Designing a minibinder against a DUF4019 protein

A tyrosine near the end of the target's chain marks a site where strands, loops and helices meet. The target is a DUF4019 domain-containing protein from Pseudomonadaceae, possibly one domain of it, and the binder is a helical miniprotein of 65 residues.

Target: MKMLRSALLAFGLLACTLAQATEAQKIEQAKAAARAWLVLADSEDYLRSWQQAASLFRHSVTRYDWINLAVDLRSPLGPVRARTLQSATYATQLPGLPDGEYVILEYRSNFEHHSEAVETVTPMRDADGQWRVAGYYVD

Starting binder: NEEEEKMAKEMMEAIKEMASKMPNTAAGKIALNFEFLKRYAELRKKGVSRRILRKAFKEFQELLK

Predicted structure:
Amino acid sequence: MKMLRSALLAFGLLACTLAQATEAQKIEQAKAAARAWLVLADSEDYLRSWQQAASLFRHSVTRYDWINLAVDLRSPLGPVRARTLQSATYATQLPGLPDGEYVILEYRSNFEHHSEAVETVTPMRDADGQWRVAGYYVD
Amino acid sequence: NEEEEKMAKEMMEAIKEMASKMPNTAAGKIALNFEFLKRYAELRKKGVSRRILRKAFKEFQELLK
């Protein structure tokens, strides 16, 4: 009886630990997706930033309209000089969006022509299980 | 040209109405940004010029601040 109770407690602790690691792993995967996507945006490769975005994003705007919007958004800022992640929030519901798995990443960013900007990058888990950026705005 | 400006103005009025009902949070701003992108693309399909929509986009960026 003691050994069985001890095994049940160990199993419960392990399951709790795995649940926390799973959400933490999802946040790390989302952060990695955001970093890869931001490399494309920072190099002005807006075509690939659209191609590697989540399906939800790609169906909301055409690649050519995205390229034009991204130029209008980023060109006045100048090159990025520093970027620091300030928060990462896992969510399954966002207003006006389909239910799913999202991570809201907020960065404090300094661009040559705009200091202390807030970049918000929102990866989501796409239908194939891969994390991809579904949204981006500055300030 | 006047028709295009009217369409862009109507889009921005709709976005501002939505913003008045949204929480002033990152989640609310994500929703607004998504709605703006969809409406932008719709107007582009209708032939509204990038010049006119660039002005609307600048106004939208100020709205998000």

All structures and all shifts in binding are computed, and none has been checked by experiment. Each step mutates the parent, the best design so far, and its mutations are carried forward only if it ranks better. Mutations always refer to the binder.

Problem: What does I30T, in the binder's second helix, do?

Solution: The design ranks about the same. I30 lies against target strand residues I104, T120 and T122. Threonine keeps only T122 but hydrogen-bonds to it, while binder A26 reaches target E106. These gains may offset the lost packing.

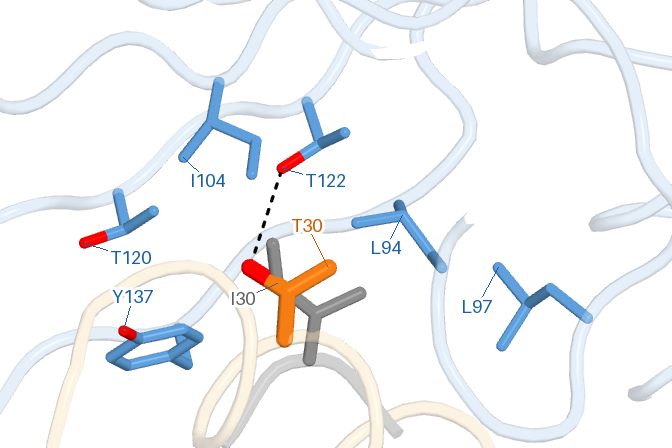
I30T near target I104, T120 and T122, with the old side chain gray, the new one orange and target residues blue. Here and below, any dashes link polar atoms that lie close in one sampled model; the text goes by what most predictions agree on, which may be fewer bonds.

Problem: How does L64Y, at the end of the third helix, fare?

Solution: The modelled interaction gets much weaker. Leucine rests on target Y137, whereas tyrosine only grazes Y137 and D139, and binder K29 also loses Y137. The larger ring probably fits poorly here.

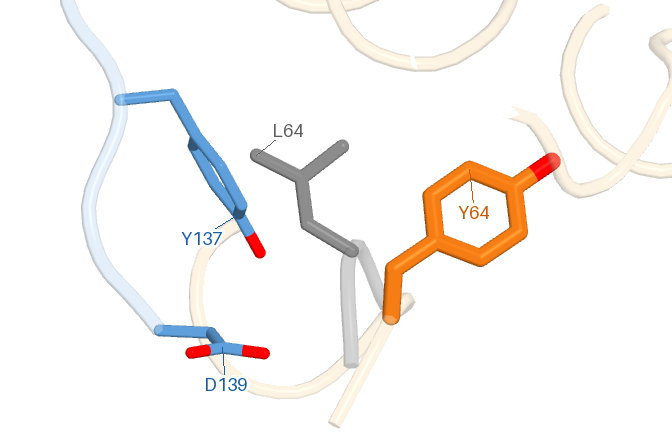
L64Y with target Y137 and D139.

Problem: What follows from F57Y, which adds a hydroxyl in the third helix?

Solution: A large predicted loss follows. Binder F57 sits against L69, D72 and L73 of a target helix. Tyrosine retains only L69, although binder Q61 picks up L73. The hydroxyl may be hard to accommodate beside the leucines, displacing the ring.

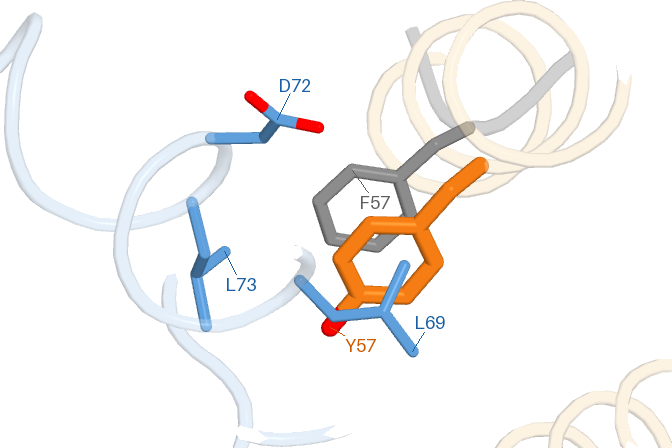
F57Y with target L69, D72 and L73.

Problem: What is the effect of R54M, also in the third helix?

Solution: It ranks far worse. R54 forms a salt bridge with target D72, and the mutant cannot be placed reliably on the target. Methionine is long but nonpolar, so it likely leaves the carboxylate without a partner.

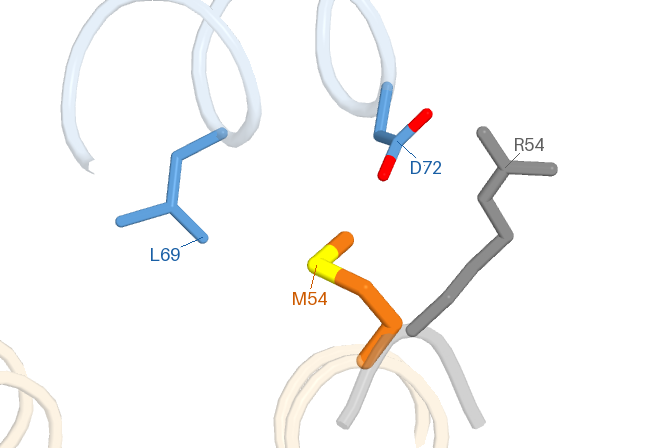
R54M with target L69 and D72.

Problem: How does F36L/R50L, in the second and third helices, compare with the parent?

Solution: It is expected to be a much weaker binder. In the parent, F36 brushes target L69 and R50 lies against target N68. The mutant's position on the target is uncertain, and the loss cannot be assigned to either mutation.

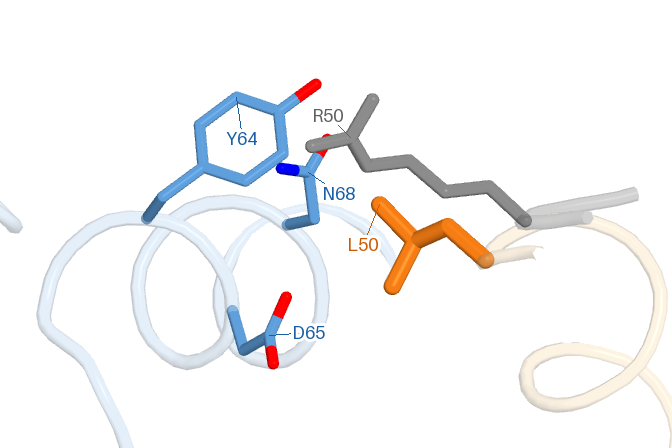
R50L with target Y64, D65 and N68.

Problem: What happens with E4G/K38S, in the first and second helices?

Solution: Predicted binding is essentially unchanged. Position 4 makes no lasting contact with the target, and both lysine and serine at 38 only skim target S60. Neither original side chain seems to contribute much.

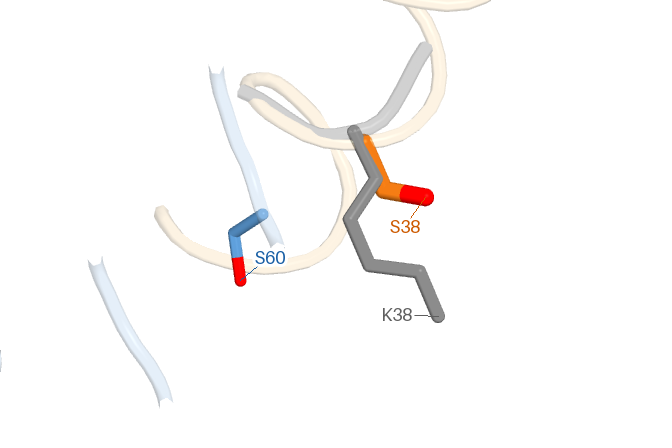
K38S with target S60.

Problem: Where does L37I/R54H, in the second and third helices, rank?

Solution: It ranks level with the parent. Position 37 moves from target F57 to V61 and L69, still a nonpolar surface. H54 replaces the salt bridge to target D72 with a hydrogen bond. Set beside R54M, this suggests that a polar partner for D72 can suffice.

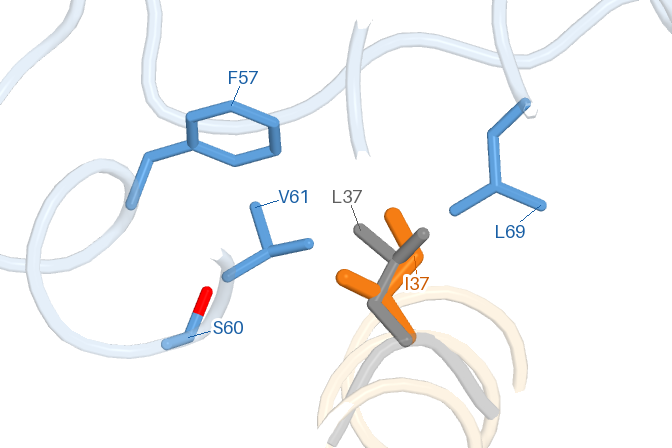
L37I with target F57, S60, V61 and L69.

Problem: What does F36M/K65A, in the second helix and at the chain's end, do?

Solution: The predicted loss is large. Position 36 gives up its faint touch on target L69, while position 65 stays marginal to target D139. Elsewhere, binder F57 loses target D72 and L73, and I30 trades target I104 for Y137. Both pairs that replace F36 fare badly, so its ring may support the binder's shape, but neither isolates it.

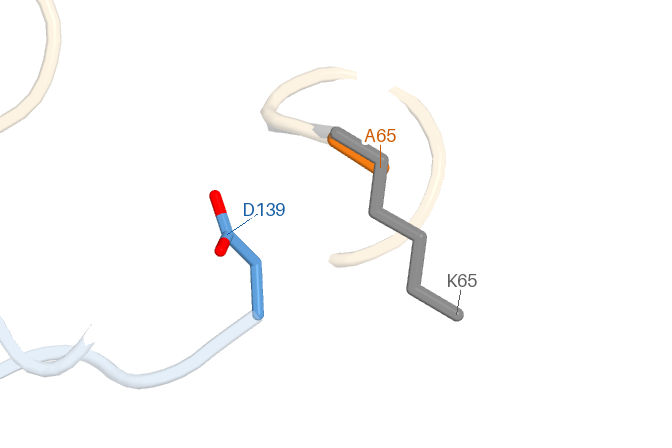
K65A with target D139.

Problem: How does F34H, in the second helix, fare?

Solution: The modelled interaction gets stronger, and this design becomes the parent. F34 touches target L56, L97 and A134, and histidine keeps both leucines but not A134. The contacts do not explain the gain, though a smaller, more polar ring may suit a spot near target S60.

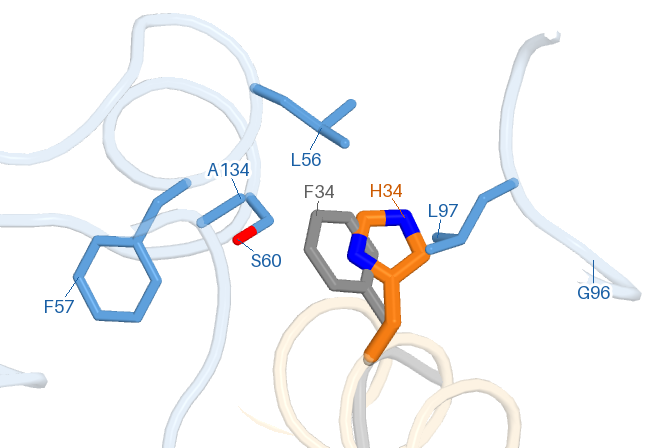
F34H with target L56, F57, S60, L97 and A134.

Problem: What comes of K29Y/N33V, a turn apart in the second helix?

Solution: The pair ranks worse. In this parent, K29 lies on target Y137 and forms a salt bridge with D139, and tyrosine keeps neither. V33 still touches Y137 but cannot make asparagine's hydrogen bond to the backbone of target Y136. A new hydrogen bond from H34 to target S60 apparently does not compensate.

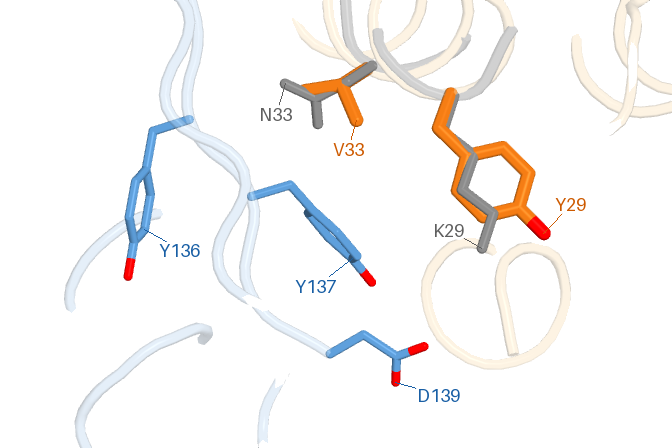
K29Y/N33V with target Y136, Y137 and D139.

Problem: What is the effect of R44K, which keeps a positive charge in the second helix?

Solution: The mutant is expected to be a far weaker binder. R44 forms a salt bridge with target D65, and with lysine no dependable binding arrangement emerges. Arginine's longer reach and broad, flat head may matter as well as its charge.

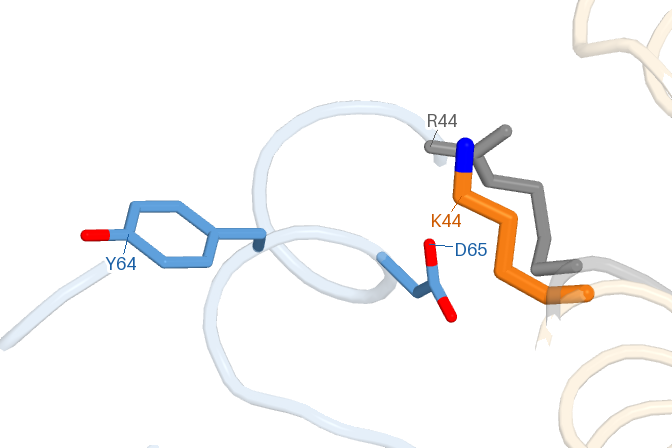
R44K with target Y64 and D65.

Problem: How does L37M, in the second helix, compare?

Solution: The ranking hardly moves. Methionine keeps target F57 and extends to V61 and W66, while binder A31 loses target P95. This patch seems to accept different nonpolar shapes without rewarding the extra reach.

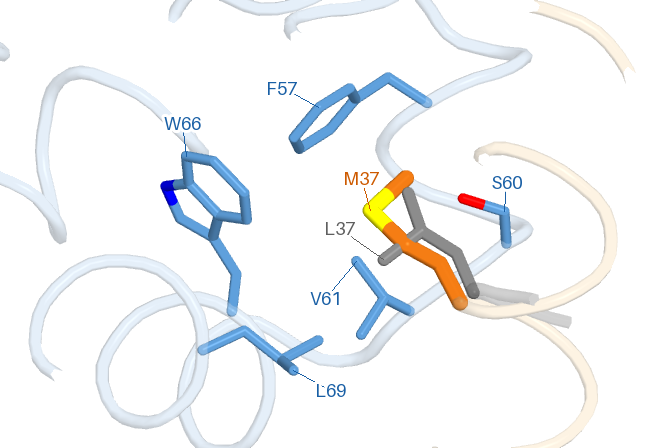
L37M with target F57, V61 and W66.

Problem: What happens when N33Q lengthens a side chain in the second helix?

Solution: The modelled interaction gets weaker. Glutamine keeps the hydrogen bond to the target Y136 backbone but leaves Y137. Binder I30 loses target I104 and T120, and A31 loses P95, despite new contacts with target P95, G135 and V61 elsewhere. The longer side chain may hold its bond at the cost of shifting the helix.

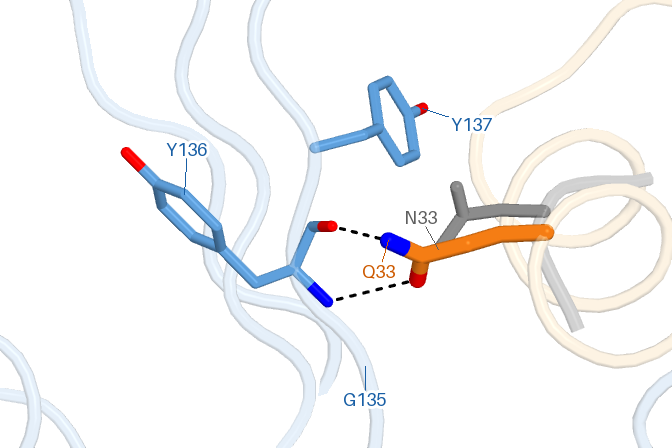
N33Q with target G135, Y136 and Y137.

Problem: Where does K29A/I30K, at neighbouring positions in the second helix, rank?

Solution: It ranks far worse, and its placement on the target is uncertain. The pair removes the lysine that meets target Y137 and D139, and puts a charge where isoleucine covered target I104, T120 and T122. Either could be costly.

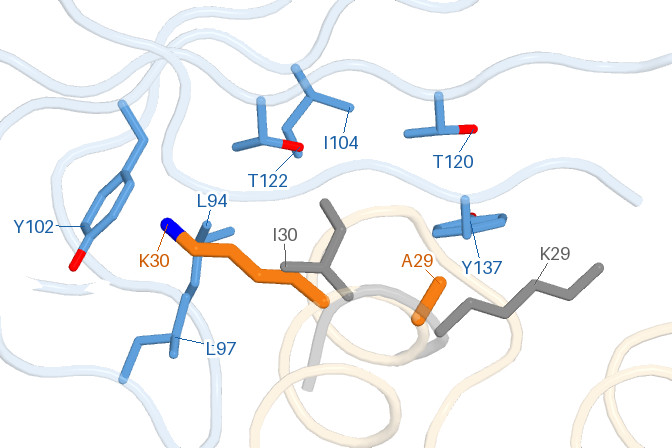
K29A/I30K laid onto the parent's pose, with target I104, T120, T122 and Y137.

Problem: What does R54K, which keeps a positive charge in the third helix, do?

Solution: There is no clear predicted change. Lysine preserves both the packing and the salt bridge with target D72. The swap that is so costly at position 44 is tolerated here, consistent with D72 accepting various polar partners.

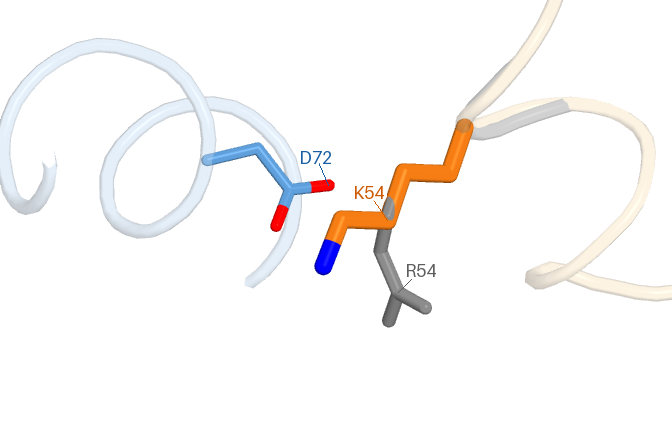
R54K with target D72.

Problem: How does K38I/A41S, in the second helix, fare?

Solution: It gives a predicted gain and becomes the parent. A41 only skirts target S60, V61 and D65, whereas serine hydrogen-bonds to D65 and the T62 backbone. I38 rests on target S60 as K38 did and adds a hydrogen bond between their backbones, while L37 gains target S60 and V61. The helix seems to sit more snugly, but the credit belongs to the pair.

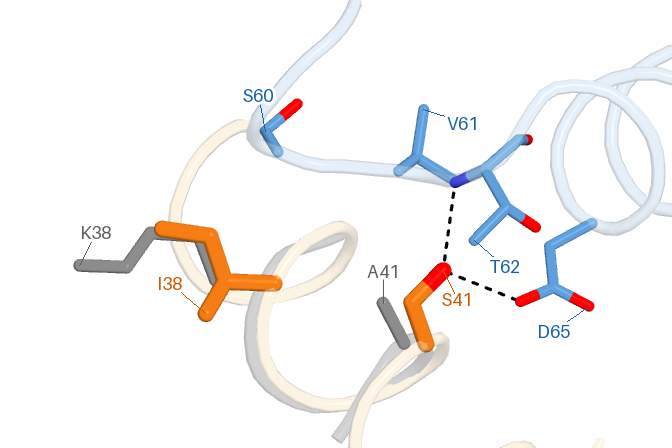
K38I/A41S with target S60, V61, T62 and D65.

Problem: What follows from R50S, in the third helix?

Solution: It is expected to be a weaker binder. In this parent, R50 lies along target N68, hydrogen-bonds to its backbone and forms a salt bridge with target D72. Serine only brushes N68, probably because it is too short, and it carries no charge for D72.

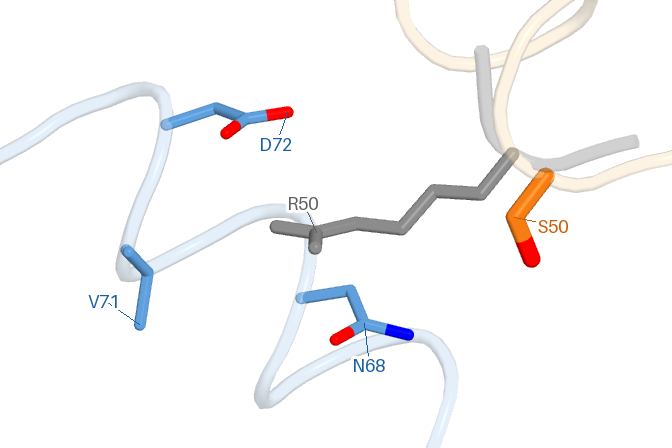
R50S with target N68, V71 and D72.

Problem: What is the effect of N33L/H34F, side by side in the second helix?

Solution: The pair ranks worse. L33 keeps target Y137 but loses the bond to the Y136 backbone, and F34 adds target S60 and A134 to the two leucines. Binder A26 and I30 gain target E106 and G135, but K29 loses Y137, I30 loses I104, and I38 loses its backbone bond to S60. Earlier steps suggest that both mutations could contribute.

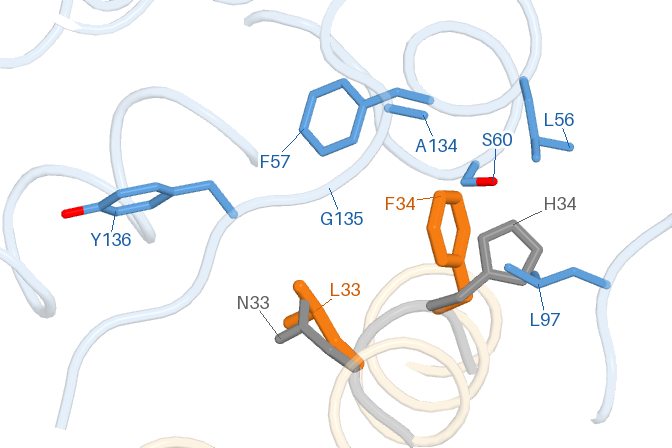
N33L/H34F with target L56, S60, L97, A134 and Y136.

Problem: How does H34Q/L37F, a turn apart in the second helix, compare?

Solution: The modelled interaction is about as strong as before. Q34 keeps target L56 and L97 and hydrogen-bonds to S60. F37 keeps target F57 and V61, leaves S60 and reaches W66 and L69. Binder I30 loses target T120, and A31 shifts from target P95 to G96 as P23 meets P95. Gains and losses may cancel.

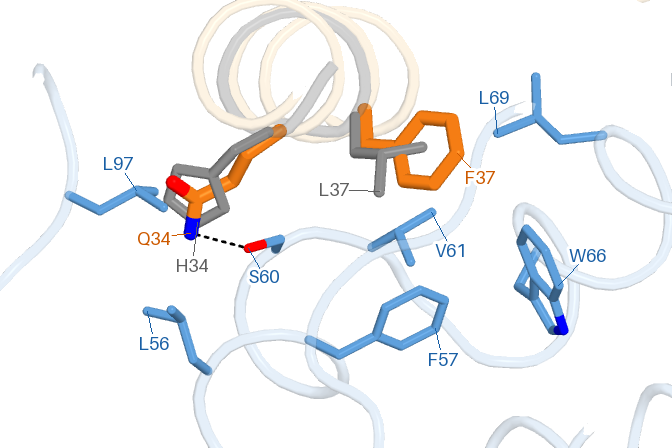
H34Q/L37F with target L56, F57, S60, W66, L69 and L97.

The best design carries F34H/K38I/A41S. It ranks far better than the start, and its interface is predicted with confidence.

Final binder: NEEEEKMAKEMMEAIKEMASKMPNTAAGKIALNHEFLIRYSELRKKGVSRRILRKAFKEFQELLK

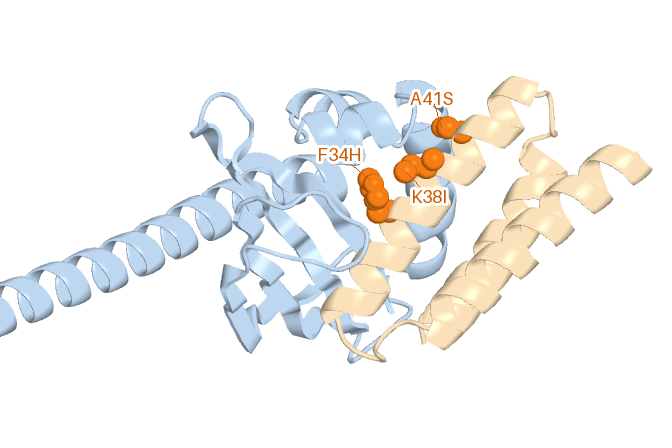
The final complex, with the target pale blue, the binder pale orange and the side chains that differ from the start as orange spheres.

Along the target helix bearing D65 and D72, the predictions favor arginine at binder positions 44 and 50, a polar partner for D72 at 54, and phenylalanine at 57 against target L69 and L73. Binder Y40 also covers target D65 and L69, but is never varied.

On the target's strands, they favor asparagine at 33, which meets both the Y136 backbone and Y137, and leucine at 64 against Y137. Position 30 accepts isoleucine or threonine. Lysine at 29, beside target D139, seems worth keeping, though it is changed only in pairs.

Between these regions, histidine ranks above phenylalanine at 34, against target L56 and L97, and position 37 accepts several nonpolar side chains. Isoleucine at 38 and serine at 41 are favored together along target S60 to D65.

The predictions argue against tyrosine at 57 or 64, lysine at 44, serine at 50, methionine at 54 and a longer amide at 33. Less certainly, they argue against a nonpolar residue at 33, lysine at 30 and replacing F36.